Reading the interface between a nanobody and a PP2C family phosphatase

Target, a Streptomyces PP2C family protein-serine/threonine phosphatase (possibly a single domain): MRFTLGDSVGKGLQAAAAAEEASALVRREAGRGLPPGEVLGRLNTALAGASPSMDPVFCSALHGVAEIGEGPGCRLTVRLANAGHLPALVVRSDGRLERLYPTGPLAGILPGAEFGTAGSVLEEGDLLLCYTDGLLDAQCEGGRLGEGPVVAAARAHAGRPPEELVGALARTLSAPGVMACDDVAVLALRPAAA

Starting nanobody: QVQLQESGGGLVEAGGSLRLSCLGSGLFSRFHHVGWFRQAPGKEREFVASIRSYTGTTNYADSVKGRFTISRDNAKNTVYLQMSSLKPEDTAVYYCAGFKYGEPPVWGQGTQVTVSS

The predicted pose of the binder on its target:
Amino acid sequence: MRFTLGDSVGKGLQAAAAAEEASALVRREAGRGLPPGEVLGRLNTALAGASPSMDPVFCSALHGVAEIGEGPGCRLTVRLANAGHLPALVVRSDGRLERLYPTGPLAGILPGAEFGTAGSVLEEGDLLLCYTDGLLDAQCEGGRLGEGPVVAAARAHAGRPPEELVGALARTLSAPGVMACDDVAVLALRPAAA
Amino acid sequence: QVQLQESGGGLVEAGGSLRLSCLGSGLFSRFHHVGWFRQAPGKEREFVASIRSYTGTTNYADSVKGRFTISRDNAKNTVYLQMSSLKPEDTAVYYCAGFKYGEPPVWGQGTQVTVSS
């Protein structure tokens, strides 16, 4: 299973068009079975080639593959490349939090950039959480919500069904005095029970 | 309306150092990324360095890596570019830019850096 999350930066309508083209490109290259780093490398090349010298267009993105692993119990092997996006959060069933940090720069700003692969093995009860900056940006006028509530929710729901964590984050965004200023995307992956 | 104000440019000898500043109201609360770009005469504007508002994560162009440092002071709403080991090829107008996802970039007016041999 392949997954992608990202945000694009740049100028107005041109940035929106570039984001749509970037999404289509990622889907196409992933459909060819390329490693995550190569998918983001193709994205980087396309964005760098499409950017006018006066109007840079670039994006943060992560792209990964999750595969059922061998061994006892339910396992999910995750490999991902991360072009300047927020770290993916590994929530262990015992409450430990681990981060899969960026493996390369923002896509489109450095021609010829290469992207590494980070990985983790998720055991039963573990969760991979990925999200966009829109989650952290809530309360734009009063300051940002930030990472604190996301980390707190992740710890509180360690080992529980991922739907409960996603629901808790959604309730946080709907709380009195909280205002989402931009689109929010959240992805939660877990090993399926055998 | 957000305005970005660069300062600190000037004439400096090769091997010298210079610190640029970019001031903007709400700089880190309004933008996901703040960065520096430069444009030499007859060339396209190129990326120099950026800092991610949430994490403080930095990125650098290969040509300046190890010589330039981007940093921030949240209390002063200021981003800095510390330039050291300057070369004549660093001569350019340096622009501060703020980037918010889904919006056009906000550019400063630029500050001239001239590196003499």

The site spans the target's D7–K11 stretch, loops around F58, L86 and L106, a helix bearing D133 and D137, and nearby R144. Numbering is sequential along each chain, not an antibody scheme. All structures and binding effects here are computed, not measured. Each round edits the nanobody and is compared with the reference, the best design so far.

Round 1. Q: T57 in CDR2 has no steady contact, and P104 in CDR3 rests against target K11. Is T57I with P104D worth synthesizing for tighter binding? A: Likely yes; predicted binding is far stronger, and this becomes the reference. I57 packs on target Y101 and P102. D104 hydrogen-bonds to the target's K11 backbone, though it lies near the like-charged D55. The new hydrophobic contact plausibly helps, but neither edit is isolated.

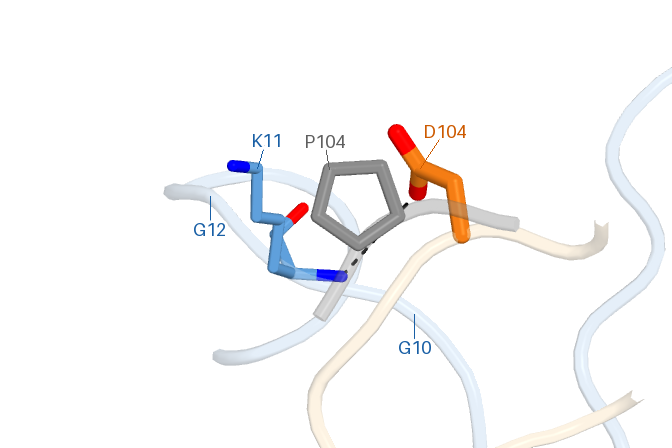
P104D beside target G10, K11 and G12, with the old side chain gray, the new one orange and target residues blue. Each close-up shows one of several predicted models, with close polar atoms joined by dashes; some don't hold up in repeat predictions, and the text doesn't count them.

Round 2. Q: In CDR2, Y54 packs and hydrogen-bonds with target L136, D137 and R144, while N59 touches target P105. Is Y54H with N59G predicted to bind more strongly? A: No, it appears weaker, and the reference stays. H54 keeps only target R144, and G59 loses its contact. Either loss could matter.

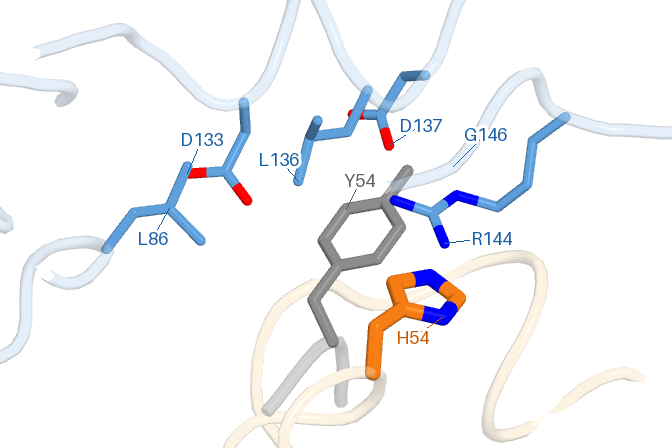
Y54H near target L136, D137 and R144.

Round 3. Q: H32 in CDR1 contacts target D133 and D137, and G102 in CDR3 pairs backbones with target S8. Should H32K with G102Y change binding? A: Yes, much for the worse, by prediction. K32 forms salt bridges with target D137 and D182, and Y102 packs on target S8, A15 and A16. The backbone pairing disappears, however, and new contacts apparently cannot compensate.

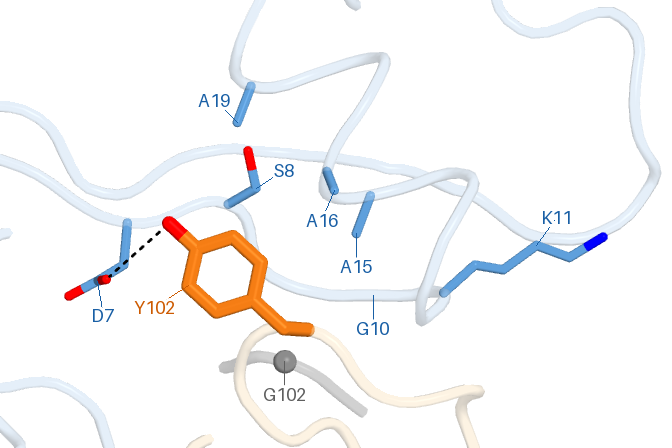
G102Y near target S8, A15 and A16.

Round 4. Q: In CDR3, K100 grazes target V9, while Y101 lies against target D7–V9 and D133 and hydrogen-bonds to S60. Is K100R with Y101F worth making? A: Likely yes; predicted binding improves, and both edits enter the reference. R100 forms salt bridges with target D137 and D182. F101 loses the hydrogen bond but keeps the packing and adds target L106. Charge pairing, a more hydrophobic ring or both may help.

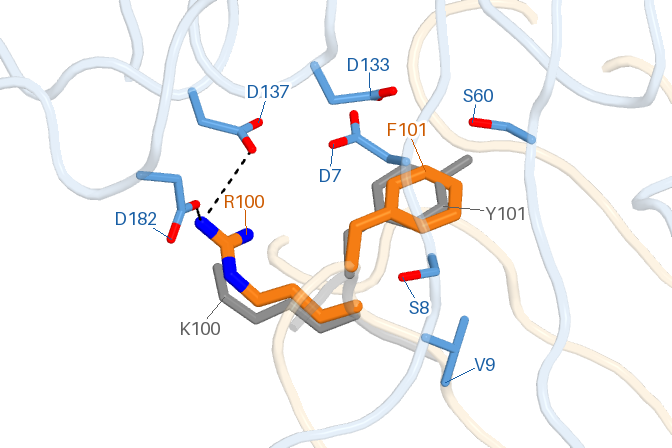
K100R and Y101F near target V9, S60, D137 and D182.

Round 5. Q: F99 in CDR3 packs on target V9 and F58, and D104 bonds to the target's K11 backbone. Is F99L with D104I predicted to bind more strongly? A: No, it appears comparable, so the reference stays. L99 retains target F58, while I104 only brushes target G10 and K11. Leucine seems adequate, and the hydrogen bond dispensable.

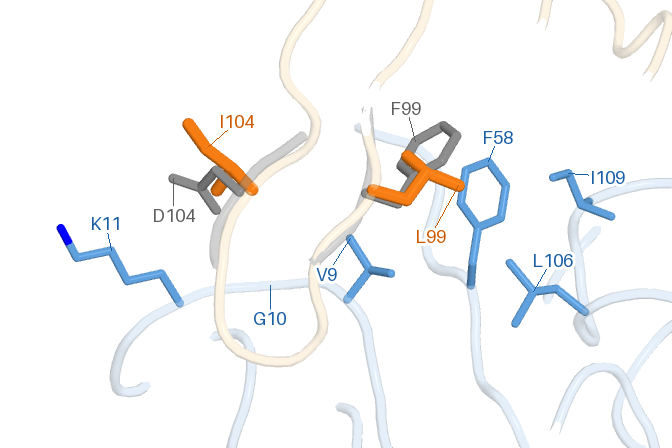
F99L and D104I near target V9, K11 and F58.

Round 6. Q: D104 bonds to the target's K11 backbone, and its neighbor P105 touches target V9. Should D104N with P105F leave binding intact? A: No, predicted binding falls sharply. N104 keeps the bond, and F105 adds target D55, P56 and F58, but the nanobody's H33 loses target G84. The bulky ring may shift the binder's seating.

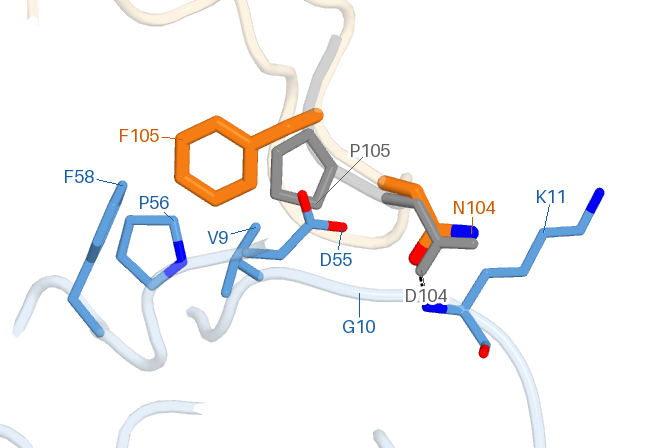
D104N and P105F near target K11, P56 and F58.

Round 7. Q: I57 packs on target Y101 and P102, and N59 on target P105. Is I57S with N59Q worth synthesizing? A: No, it probably binds far worse. Q59 keeps its contact and adds a hydrogen bond to the target's L106 backbone, but S57 has no steady partner. Lost hydrophobic packing is the likelier cause.

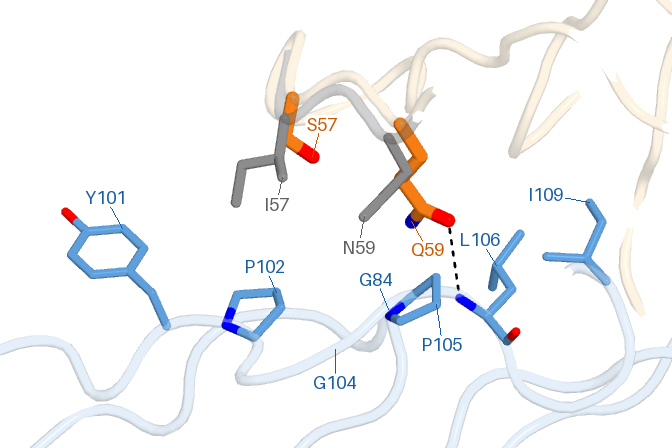
I57S and N59Q near target Y101, P102, P105 and L106.

Round 8. Q: F99 covers target V9 and F58, and F101 nestles among target D7–V9, S60, L106 and D133. Is F99S with F101Y predicted to bind more strongly? A: No, it appears far weaker, with no reliable bound arrangement to interpret. Earlier references accommodate tyrosine at 101, so suspicion falls on small, polar S99.

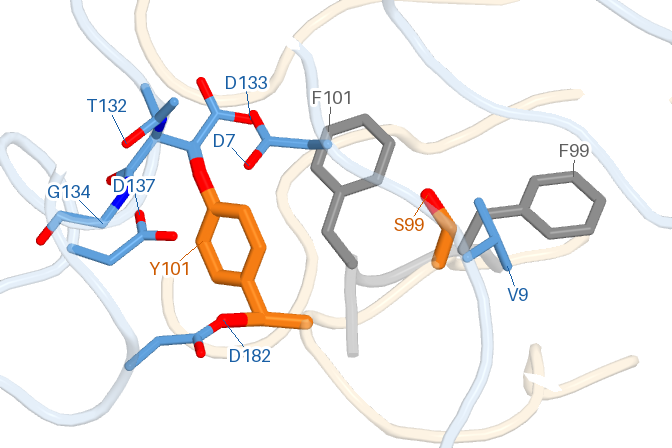
F99S and F101Y with target D7, V9 and D133.

Round 9. Q: R100 pairs with target D137 and D182, and F101 packs between target V9, L106 and their neighbors. Should R100D with F101N change binding? A: Yes, the prediction is much worse. D100 loses the salt bridges, and N101 retains only target D7 and D133. An acid near acids and the missing ring are both plausible causes.

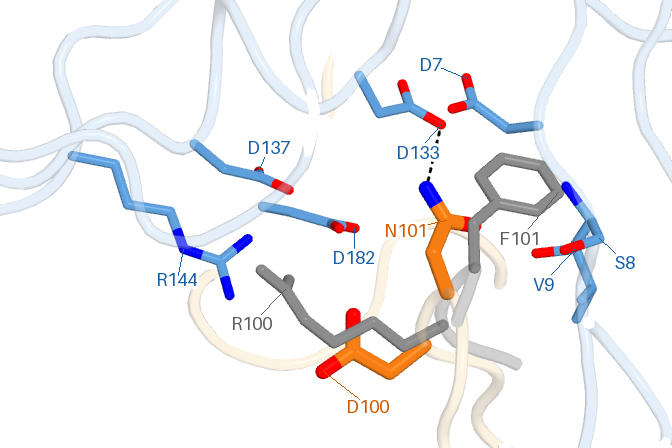
R100D and F101N near target D7, D133, D137 and D182.

Round 10. Q: R52 in CDR2 contacts target G84–L86 and forms a salt bridge with D133; the nanobody's P105 touches target V9. Is R52S with P105I worth making? A: Probably not; predicted binding looks unchanged, and the reference stays. S52 has no steady contact, while I105 packs on target V9, P56 and F58. Either arginine is dispensable or the added packing offsets its loss.

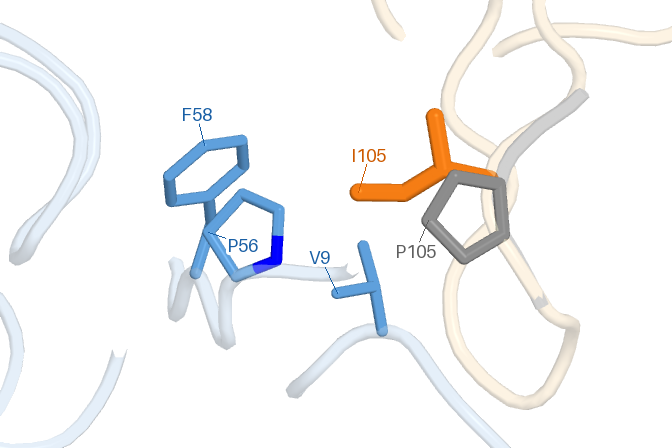
P105I against target V9, P56 and F58.

Round 11. Q: R52 bonds to target G84 and D133, and G102 to the target's S8 backbone. Is R52W with G102P predicted to bind more strongly? A: No, it appears far weaker. W52 trades its polar bonds for packing on target H85–P87 and P102. The nanobody's P102 pairs with target G10 instead of S8. Proline lacks a backbone NH and may distort CDR3, though tryptophan's bulk could also hurt.

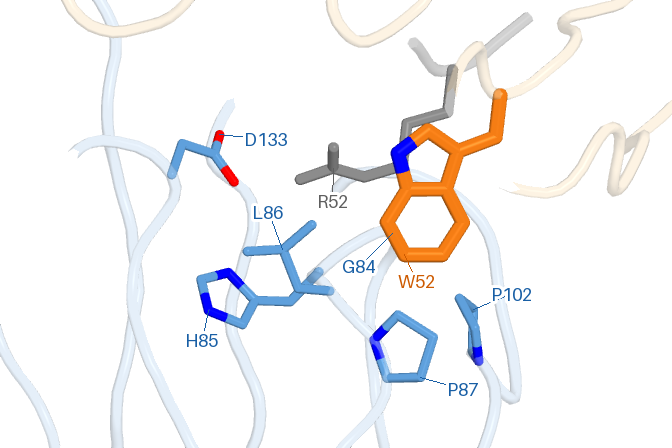
R52W near target H85, L86, P87 and P102.

Round 12. Q: T55 in CDR2 touches target P87, and G102 pairs with target S8. Should T55S with G102A leave binding intact? A: No, predicted binding drops greatly. S55 loses its contact. A102 keeps the pairing, but the nanobody's D104 lets go of target K11. All three replacements of G102 accompany large losses, suggesting the loop needs glycine's small size or flexibility.

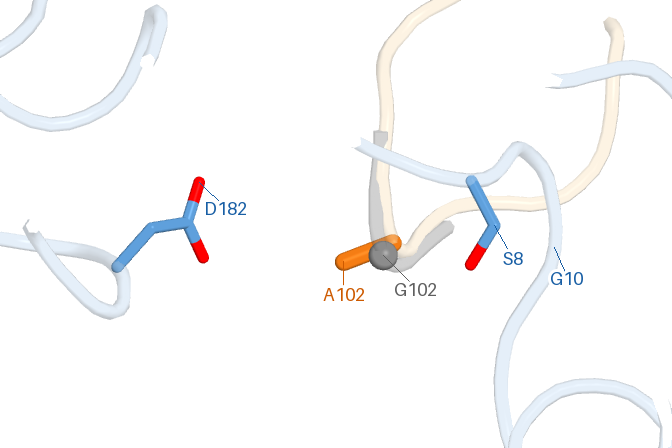
G102A near target S8, G10 and D182.

Round 13. Q: F28 in CDR1 now has no steady contact, while R52 engages target G84–L86 and D133. Is F28T with R52Q worth synthesizing? A: Likely yes; predicted binding improves, and this becomes the reference. Q52 gives up the salt bridge but hydrogen-bonds to the backbones of target G84 and H85. A neutral amide may suit this loop, although T28, still without a steady contact, could contribute indirectly.

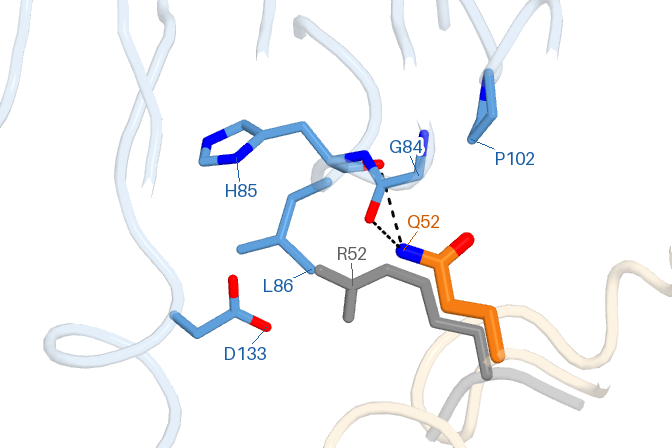
R52Q near target G84, H85 and D133.

Round 14. Q: Y54 contacts target L86, L136, D137 and R144, and R100 pairs with target D137 and D182. Is Y54R with R100K predicted to bind more strongly? A: No, it appears comparable, and the reference stays. K100 loses its salt bridges and sits near the positive target R144, while R54 pairs with target D133 and D137. One set of charge pairs may replace the other.

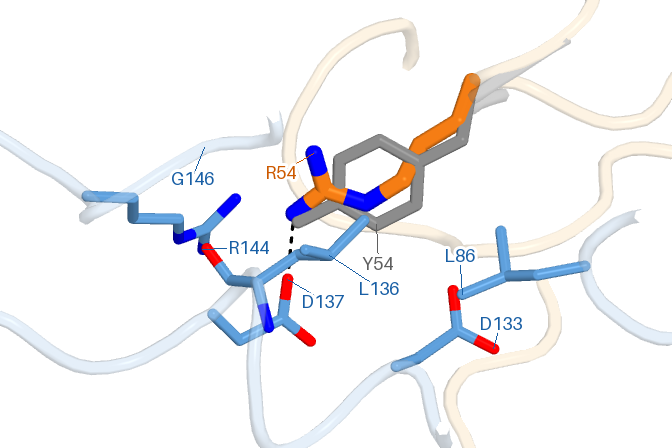
Y54R near target L136, D133 and D137.

Round 15. Q: In CDR1, the S29 backbone bonds to target R144, while H33 bonds to the target's G84 backbone and touches L106. Should S29E with H33L change binding? A: Yes, a large loss is predicted. E29 only skims target R144. L33 packs on target F58, L106 and I109 but loses G84, and framework F37 is displaced from target F58 and I109. The added packing seems a poor trade for the hydrogen bonds.

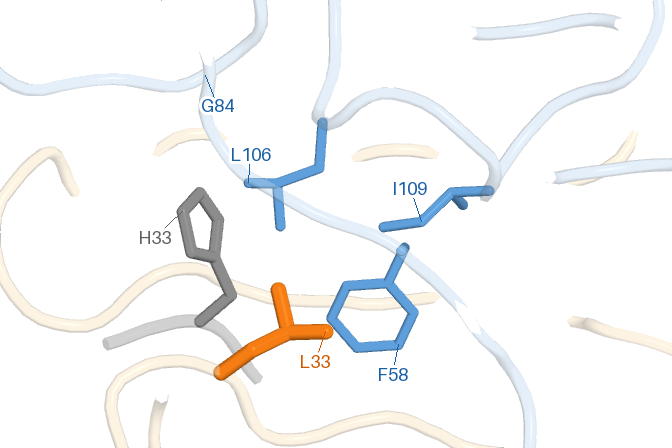
H33L near target F58, G84, L106 and I109.

Round 16. Q: I57 rests on target Y101 and P102, and F99 on target V9 and F58. Is I57R with F99G worth making? A: No, it probably binds far worse. R57 keeps the same partners, but G99 hardly reaches target V9, and R100 loses target D182. As in round 8, removing hydrophobic bulk at 99 is the likely problem.

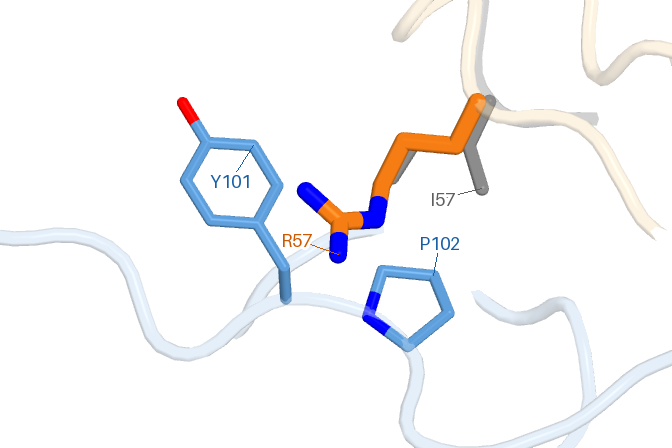
I57R against target Y101 and P102.

Round 17. Q: In CDR3, E103 pairs backbones with target G10, and D104 bonds to target K11. Is E103D with D104R predicted to bind more strongly? A: No, it appears comparable, and the reference stays. D103 preserves the pairing, and R104 swaps its hydrogen bond for a salt bridge with target D55. Position 104 seems to tolerate either charge.

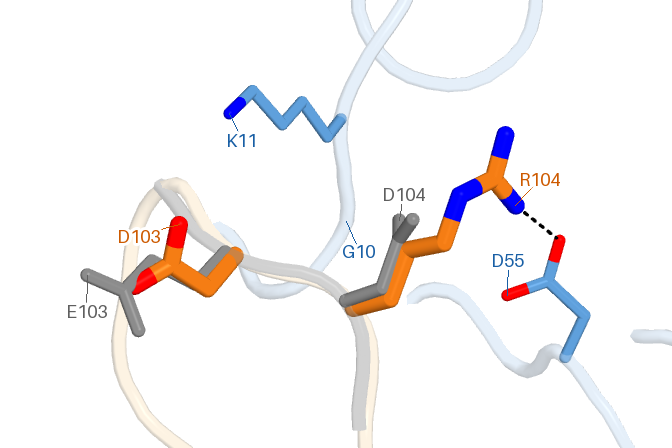
E103D and D104R near target G10, K11 and D55.

Round 18. Q: Y54 contacts target L86, L136, D137 and R144, and N59 touches target P105. Should Y54H with N59S change binding? A: It is predicted to stay about the same, so the reference stands. H54 packs on target L86, L136 and E147 without tyrosine's hydrogen bonds, and S59 retains target P105. That surviving contact may explain the contrast with round 2, though the reference also differs.

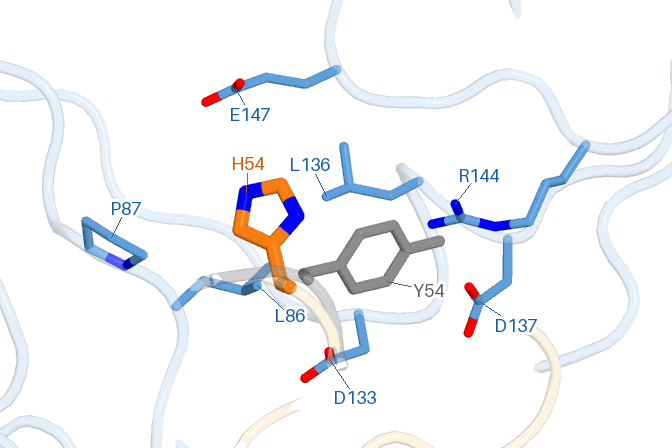
Y54H near target L86, L136 and E147.

The best design comes from round 13 and carries F28T, R52Q, T57I, K100R, Y101F and P104D. It is predicted to bind far better than the start, with a confidently modelled interface.

Final nanobody: QVQLQESGGGLVEAGGSLRLSCLGSGLTSRFHHVGWFRQAPGKEREFVASIQSYTGITNYADSVKGRFTISRDNAKNTVYLQMSSLKPEDTAVYYCAGFRFGEDPVWGQGTQVTVSS

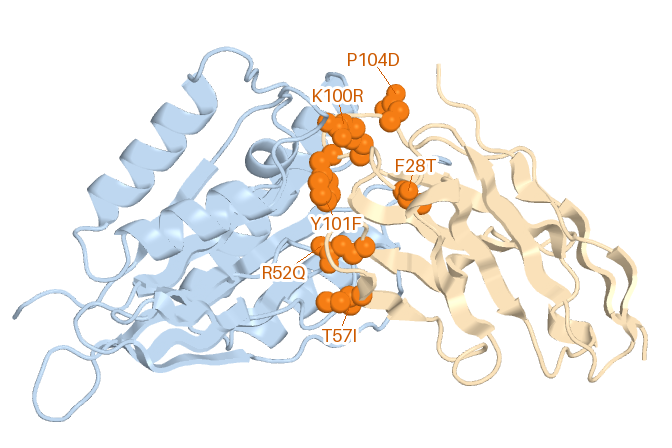
The final complex, with the target pale blue, the binder pale orange and side chains that differ from the start as orange spheres.

What does this target want? Because edits come in pairs, preferences at single positions are inferences. The predictions favor a CDR3 lying along target S8–K11, with phenylalanine or leucine at 99, an aromatic ring at 101 and glycine at 102. They also favor a positive side chain reaching the target's acidic patch around D137, as R100 does.

Elsewhere, the favored binder has hydrophobic I57 against target Y101 and P102, polar H33 and Q52 bonding to the backbone at target G84, H32 and Y54 against the D137 helix, and framework F37 and F47 covering target I109. Positions 54 and 104 allow some variety. The predictions argue against shrinking 99 to serine or glycine, replacing G102, or introducing serine at 57, leucine at 33, an acid at 100 or a bulky ring at 105.